# Mutations in an antibody Fv directed at a DUF3870 protein

The starting design is an antibody Fv modelled against a DUF3870 domain-containing protein from Bacillota.

Target sequence: MYNKNTVYVIGHGKTSNDNAITERFKIFFIGFIIDTETDEIVDIGCSTTIPTTEEFIAGIFVGRKFDKFYEDIEQEVIRRYFGSSQKAIVVAYKDALKKYQEVKEKYY

Starting design: VH: EVQLVQSGAEVKKPGASVKVSCKASGYSFRWYSIHWVRQAPGQGLEWIGGIKIFSGKKVYRRKFQGRVTMTADTSTSTVYMELSSLRSEDTAVYYCARVNPWRFADVWGQGTLVTVSS VL: DVQVTQSPSSLSASVGDRVTITCRSSQSLVDGVGKNKLSWYLHKPGKAPQLLIYEASNRASGVPDRFSGSGSGTDFTLTISSLQPEDFATYYCMQSYQSPYTFGQGTKVEIK

This is the structural model for those sequences.
């Protein structure tokens, strides 16, 4: 059970293979649980069926701050995650960050 | 708030075993590691080993291999460290610490004094 | 195993003094993404250790600005710019580049 101070923000990334048919390729997403008092990422879940993959992605994000974009988080993805969703992870991170900033401004 | 609460002090005789608990709260237990560090009287900090909660993978310092066992109960968010074949030099304060995926200990338990005496 | 060695083992200082503690590693602590896996901890008798600096130079949450870390590779420094009464303690560096994790022997900072 997550603390009442937390919010759930979902970032979406898409893996681009083509333009006109993009609605048919898989949409990658990462859900972030964020403590609004500390801006800390408490937990994540993502659209993968492989537990090892989710654990690896969680290890990049969990415990980091979500108050701004951190280039070293992006570098960890680029330098350590070698799969088709590499770019999608970064896009999902940026998308969720934008949504979290809107949530903080509006409610906090 | 993020907390690690350890079990109380223990007095043991040489040759016995001790099992210290470390209950975690206030964070997503499964994505972190719990490591154990001790300090004997007049000595510095000594790393014992750690357990990754999600995988159950364990790493022990060689000096403790064969005498230490670390386990996790995810249903209670509790880690246990058992140290067997106790000797007087095992008298120390034992700390559990949360180690984040970036490999540093950002939250510590209050410590558990284990005294080994005849 | 990776060894880390602190210098000095102890020092005496007054409130307001600048204090410098060094930590030297037997090998580079830079990981595959360029991060130094070296952290600094404060430890007072009867209390749990407290994280001060992670990845050589980043201050942990709630740690005062007077604490700073520097260095890279094998040579690292913790600096306290103006020592306060609550800063008299033993300081440890720890490498987490590879298992087993190892602490320096500690540096005791005492009142002059």

Binder residues are marked HC (heavy chain) or LC (light chain) and numbered sequentially along each chain. All structures and outcomes here come from computational prediction, and none from an experiment.

In CDR-H1, HC Ser28 and Trp31 hydrogen-bond to target Asp43, a strand residue that also forms a salt bridge with HC Arg30. HC Trp31 lies against target Glu54, Glu55, Ala58 and Val62, the last of which also meets HC Tyr32. HC Phe54 in CDR-H2 covers the helical target residues Pro51 and Glu55. In CDR-H3, HC Pro101 rests on target Gly59, and HC Trp102 on target Gly63 and Arg64. In CDR-L1, LC Val33 contacts target Arg79 and Arg80, while LC Lys35 pairs with target Asp72.

## 1. HC arginine 30 to tyrosine

Mutating HC arginine 30 to tyrosine is computed to be strongly unfavorable. Arginine forms a salt bridge with target Asp43, which a neutral ring cannot reproduce. That loss is a plausible cause, although the candidate cannot be placed reliably on the target. The start remains the working design.

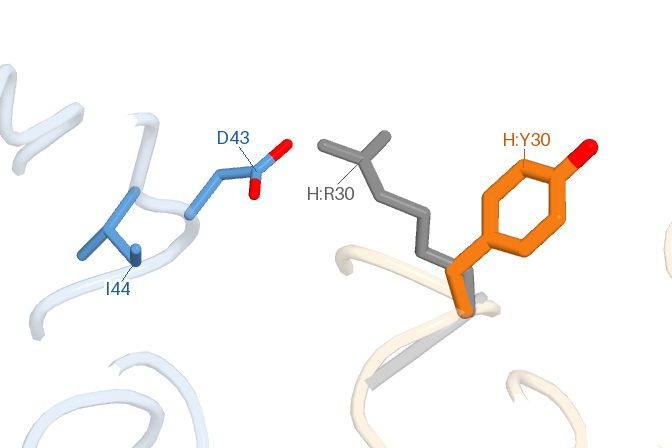
HC arginine 30 (gray) to tyrosine (orange), overlaid on the earlier pose, with target Asp43 and Ile44 (blue). Dashes in these pictures mark polar contacts in a single prediction; the discussion ignores those that don't recur across predictions.

## 2. LC tyrosine 97 to leucine

With LC tyrosine 97 changed to leucine, predicted binding is essentially unchanged. Neither side chain at this CDR-L3 position makes a persistent contact with the target, and the tyrosine stays.

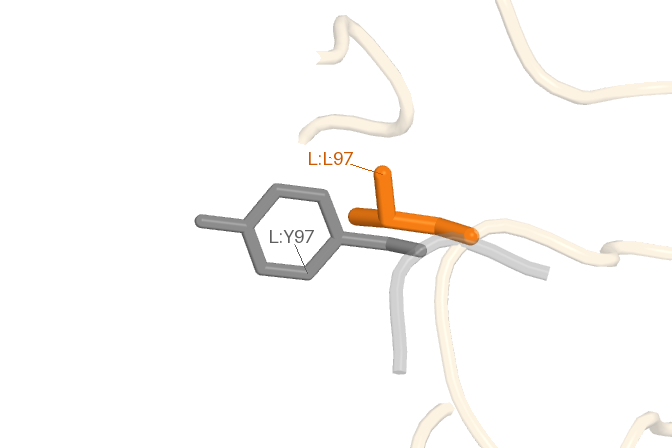
LC tyrosine 97 to leucine, with no target residue near enough to show.

## 3. HC serine 28 to valine

The predicted effect of HC serine 28 to valine is positive, and this candidate becomes the working design. Valine gives up the hydrogen bond to target Asp43 but still lies against it and also reaches target Val42. Nonpolar contact with this strand may be worth more than the hydroxyl's bond. Elsewhere, the LC Gly32 backbone gains a hydrogen bond to target Arg79.

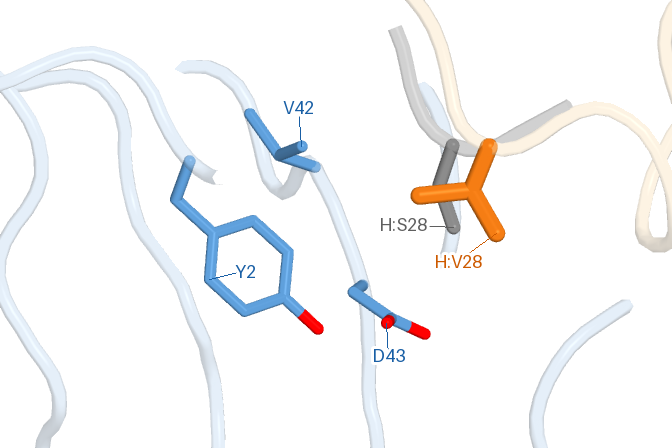
HC serine 28 to valine, with target Tyr2, Val42 and Asp43.

## 4. HC phenylalanine 54 to lysine

Changing HC phenylalanine 54 to lysine reduces predicted binding. Lysine keeps contact with target Glu55 but not Pro51, and HC Trp31 loses contact with target Glu54. A flat ring probably covers this helical surface better than a flexible charged chain, so phenylalanine is retained.

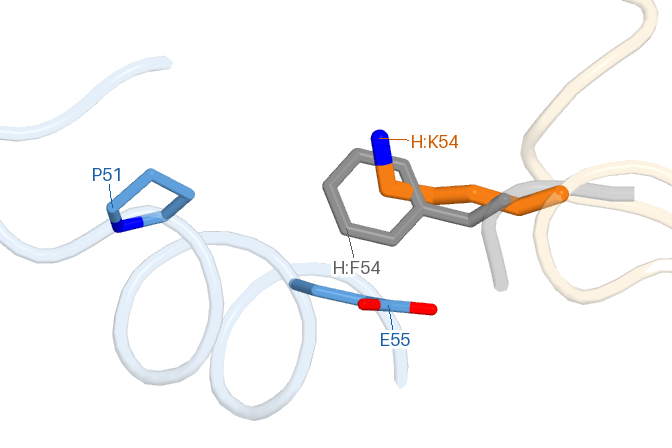
HC phenylalanine 54 to lysine, with target Pro51 and Glu55.

## 5. HC valine 28 to asparagine

HC valine 28 to asparagine has a strongly negative predicted effect and is not kept. No dependable bound arrangement emerges, so the new contacts are unknown. A polar amide may be a poor substitute for valine's compact hydrocarbon against target Val42 and Asp43.

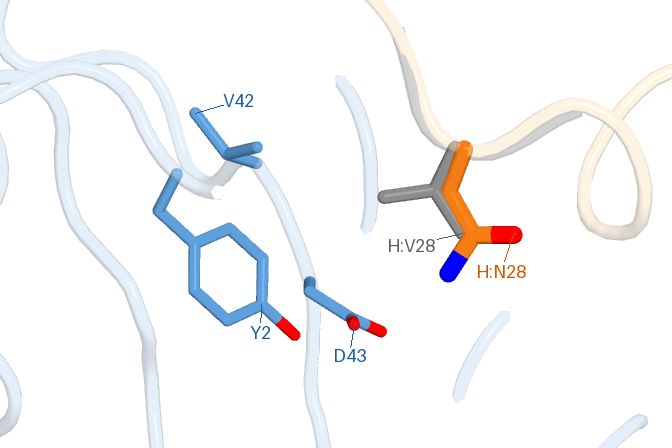
HC valine 28 to asparagine, overlaid on the earlier pose, with target Tyr2, Val42 and Asp43.

## 6. HC proline 101 to glutamine

Mutating HC proline 101 to glutamine is computed to be unfavorable, and proline stays. Both residues touch target Gly59. HC Trp102 gains a hydrogen bond to target Glu76, while LC Lys35 loses its close packing against target Asp72. This exchange does not clearly explain the result, though proline's rigidity may help shape CDR-H3.

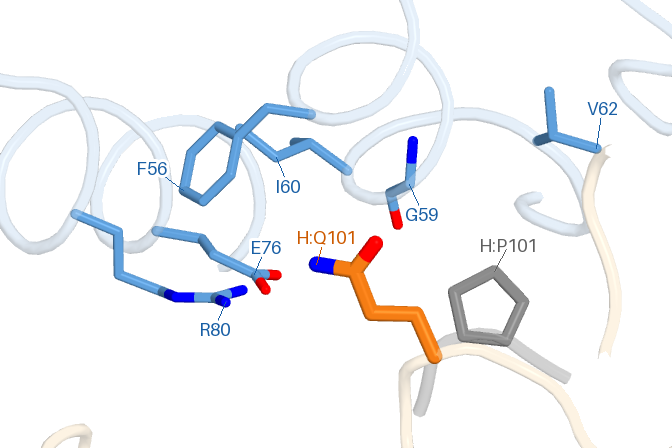
HC proline 101 to glutamine, with target residues including Gly59, Val62 and Glu76.

## 7. HC alanine 105 to glycine

When HC alanine 105 is changed to glycine, predicted binding is improved, and the mutation joins the working design. Neither residue has a lasting target contact, but nearby HC Arg103 gains a hydrogen bond to the backbone of target Gly63. The benefit is probably indirect, with glycine's backbone freedom letting CDR-H3 settle differently.

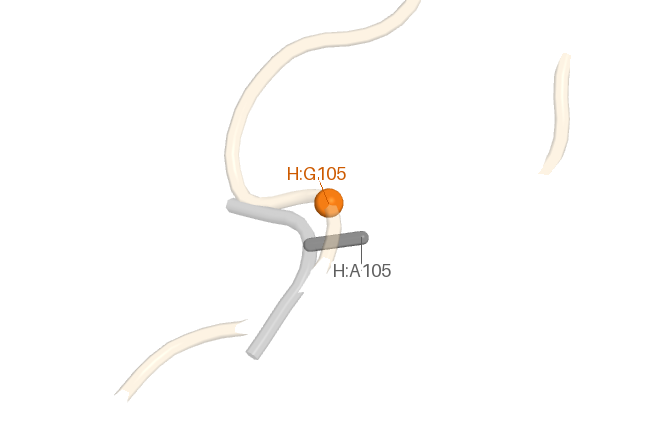
HC alanine 105 to glycine, with no target residue near enough to show.

## 8. HC tryptophan 31 to tyrosine and HC serine 55 to asparagine

Together, HC tryptophan 31 to tyrosine and HC serine 55 to asparagine reduce predicted binding. Tyrosine keeps the hydrogen bond to target Asp43 and contact with Ala58 and Val62, but no longer reaches Glu54 or Glu55. HC Asn55 lacks the serine's marginal contact with target Glu55.

Target Glu40 gains a hydrogen bond from HC Tyr32 and a salt bridge from HC Arg103, but also a like-charged neighbor in HC Asp106. Meanwhile, HC Val28 and Tyr32 lose contact with target Val42 and Val62 respectively, and HC Arg30 loses its salt bridge. The effects of the two mutations cannot be separated, and neither is kept.

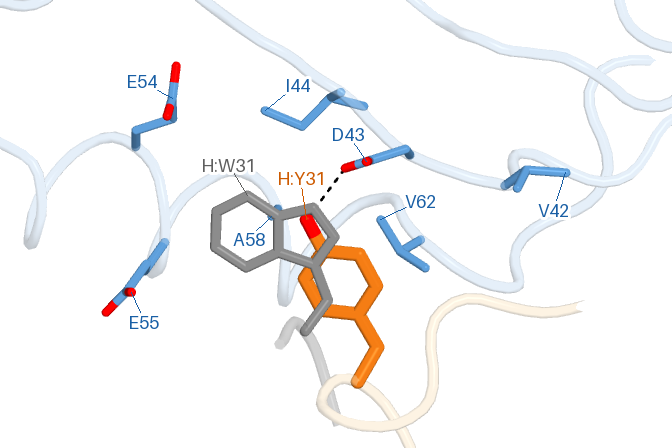
HC tryptophan 31 to tyrosine, with target residues including Asp43, Glu54, Glu55, Ala58 and Val62.

## 9. HC tryptophan 31 to asparagine

HC tryptophan 31 to asparagine is computed to be strongly unfavorable. Asparagine hydrogen-bonds to target Asp43 and the Val42 backbone and still touches Val62, but leaves Glu54, Glu55 and Ala58. HC Val28 shifts from target Val42 to Tyr2. Added hydrogen bonding apparently cannot replace the broad indole surface, and tryptophan stays.

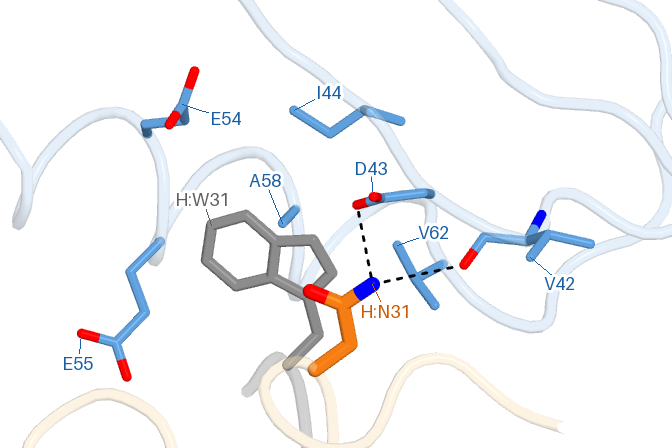
HC tryptophan 31 to asparagine, with target residues including Val42, Asp43, Ala58 and Val62.

## 10. HC phenylalanine 54 to arginine

For HC phenylalanine 54 to arginine, the predicted effect is negative, leaving the working design as it is. Arginine forms a salt bridge with target Glu54 and touches Glu55 but, like lysine, loses Pro51. Covering the proline seems to matter more than matching the nearby negative charge.

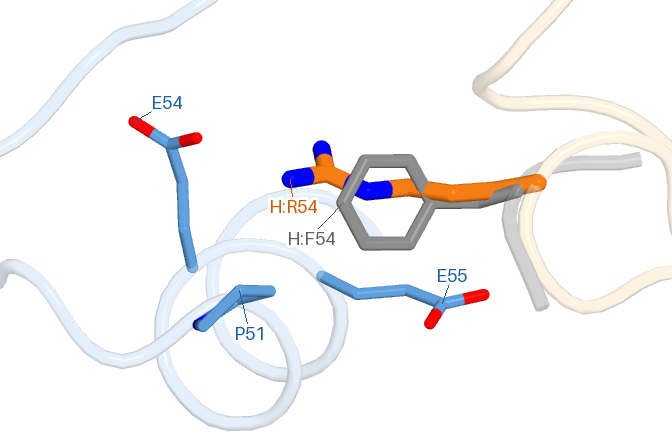
HC phenylalanine 54 to arginine, with target Pro51, Glu54 and Glu55.

## 11. HC tryptophan 102 to lysine

Changing HC tryptophan 102 to lysine reduces predicted binding, and the candidate is set aside. In the working design, tryptophan spans target Val62, Gly63 and Arg64. Lysine gains a salt bridge with target Asp72, but along that loop it touches only Arg64, whose positive charge it shares. LC Val33 also loses contact with target Glu76. Reduced coverage and repulsion probably outweigh the new ion pair.

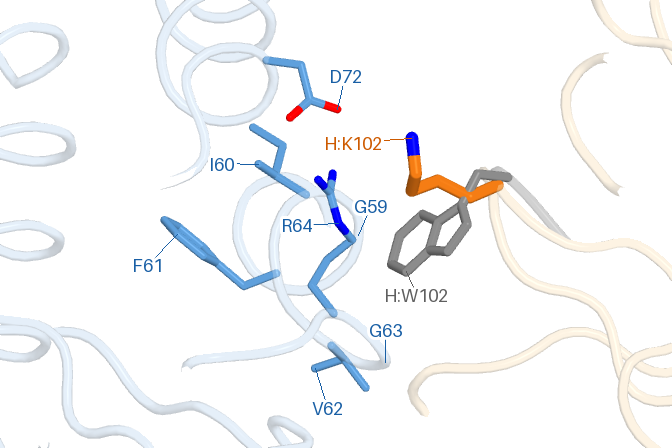
HC tryptophan 102 to lysine, with target Gly59 through Arg64 and Asp72.

## 12. HC tryptophan 102 to aspartate

With HC tryptophan 102 mutated to aspartate, predicted binding is greatly reduced, so this candidate is also dropped. Aspartate forms a salt bridge with target Arg64 but loses the ring's packing along the loop. Since both charges fare poorly, the position appears to depend more on a broad nonpolar surface than on ion pairing.

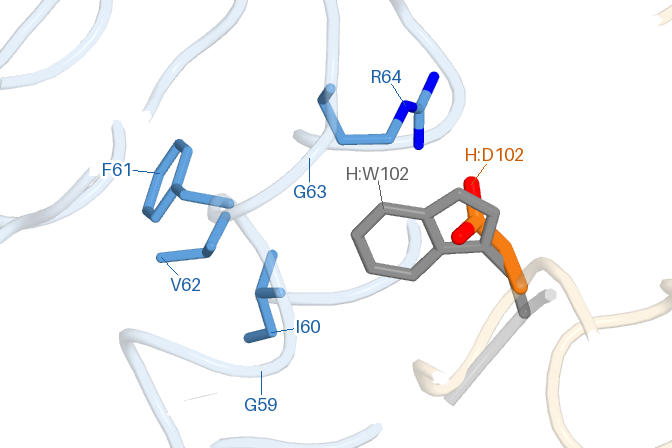
HC tryptophan 102 to aspartate, with target Gly59 through Arg64.

## 13. HC phenylalanine 54 to tyrosine and HC tryptophan 102 to phenylalanine

The combination of HC phenylalanine 54 to tyrosine and HC tryptophan 102 to phenylalanine is computed to be favorable, and both enter the working design. HC Tyr54 still covers target Pro51 and Glu55, while HC Phe102 keeps target Gly63 and Arg64 but not Val62. Aromatic packing survives at both sites, yet the contacts do not explain the gain, and neither mutation can be credited alone.

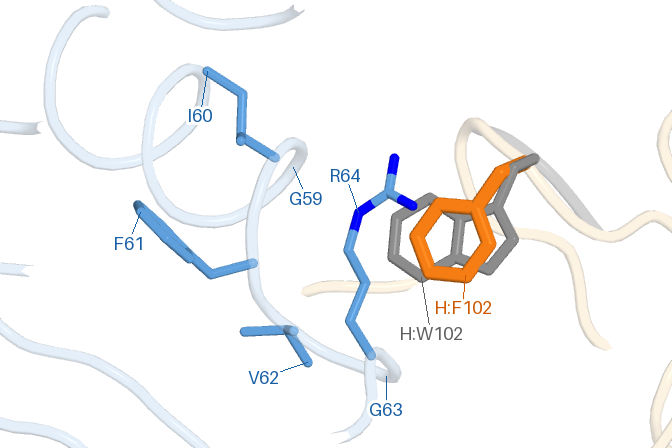
HC tryptophan 102 to phenylalanine, with target Gly59 through Arg64.

## 14. HC phenylalanine 102 to threonine and LC valine 33 to glutamine

HC phenylalanine 102 to threonine, combined with LC valine 33 to glutamine, has a strongly negative predicted effect. Threonine loses target Gly63 and only grazes Arg64. Glutamine preserves valine's contacts with target Glu76 and Arg80, but the LC Gly32 backbone loses its hydrogen bond to target Arg79. A penalty for removing the ring would fit earlier candidates, although either mutation may contribute. Neither is carried forward.

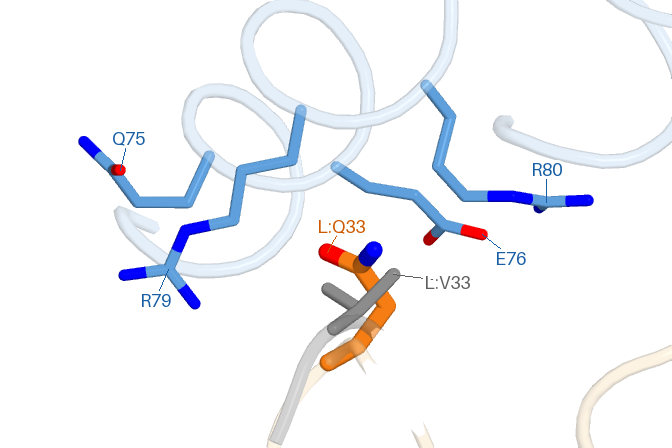
LC valine 33 to glutamine, with target Gln75, Glu76, Arg79 and Arg80.

## 15. LC glycine 32 to isoleucine

Mutating LC glycine 32 to isoleucine leaves predicted binding about the same. The hydrogen bond to target Arg79 persists, as it comes from the backbone. New contact with target Arg80 brings no evident benefit, and glycine is retained.

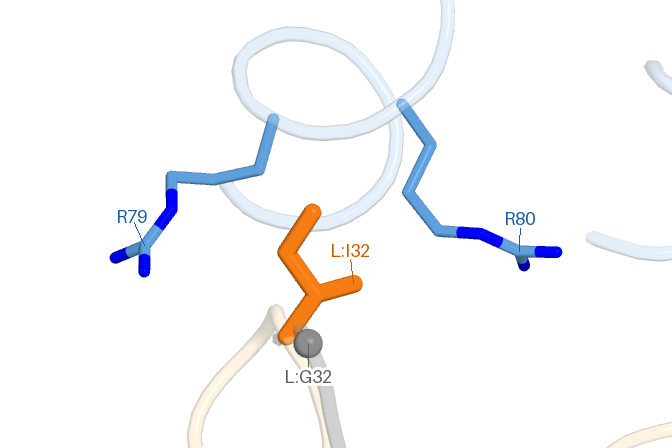
LC glycine 32 to isoleucine, with target Arg79 and Arg80.

## 16. HC tryptophan 31 to glutamate and HC proline 101 to threonine

Pairing HC tryptophan 31 to glutamate with HC proline 101 to threonine is computed to be strongly unfavorable, and neither is kept. The modelled placement is too uncertain to assign contacts. Glutamate would remove the indole and put negative charge near target Asp43, Glu54 and Glu55, while threonine could loosen CDR-H3 over target Gly59. Their separate shares are unknown.

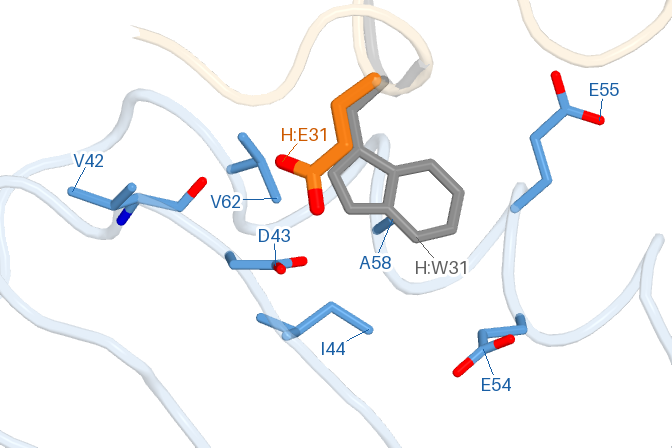
HC tryptophan 31 to glutamate, overlaid on the earlier pose, with target residues including Asp43, Glu54 and Glu55.

## The final design and what the predictions favor

Candidate 13 is the best of the series, with predicted binding greatly improved over the start. It carries HC Val28, Tyr54, Phe102 and Gly105, with the LC unchanged.

Final design: VH: EVQLVQSGAEVKKPGASVKVSCKASGYVFRWYSIHWVRQAPGQGLEWIGGIKIYSGKKVYRRKFQGRVTMTADTSTSTVYMELSSLRSEDTAVYYCARVNPFRFGDVWGQGTLVTVSS VL: DVQVTQSPSSLSASVGDRVTITCRSSQSLVDGVGKNKLSWYLHKPGKAPQLLIYEASNRASGVPDRFSGSGSGTDFTLTISSLQPEDFATYYCMQSYQSPYTFGQGTKVEIK

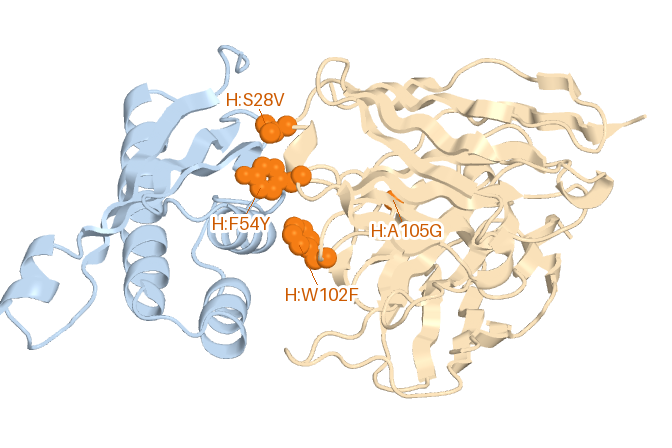
The final complex, with the target pale blue, the binder pale orange and the side chains that differ from the start as orange spheres.

The predictions favor aromatic coverage at three sites: tryptophan at HC 31 between the target's strand and helix, tyrosine or phenylalanine at HC 54 over target Pro51, and phenylalanine or tryptophan at HC 102 against target Gly63 and Arg64. Around target Asp43, they favor a small nonpolar valine at HC 28 and a positive arginine at HC 30. CDR-H3 fares best with proline at HC 101 and glycine at HC 105, probably for reasons of loop shape. In CDR-L1, the modelled interface uses the LC 32 backbone at target Arg79, LC Val33 against target Glu76 and Arg80, and LC Lys35 opposite target Asp72.

The predictions disfavor replacing the interface rings with charged or small polar side chains, even where the replacement gains a salt bridge or hydrogen bond.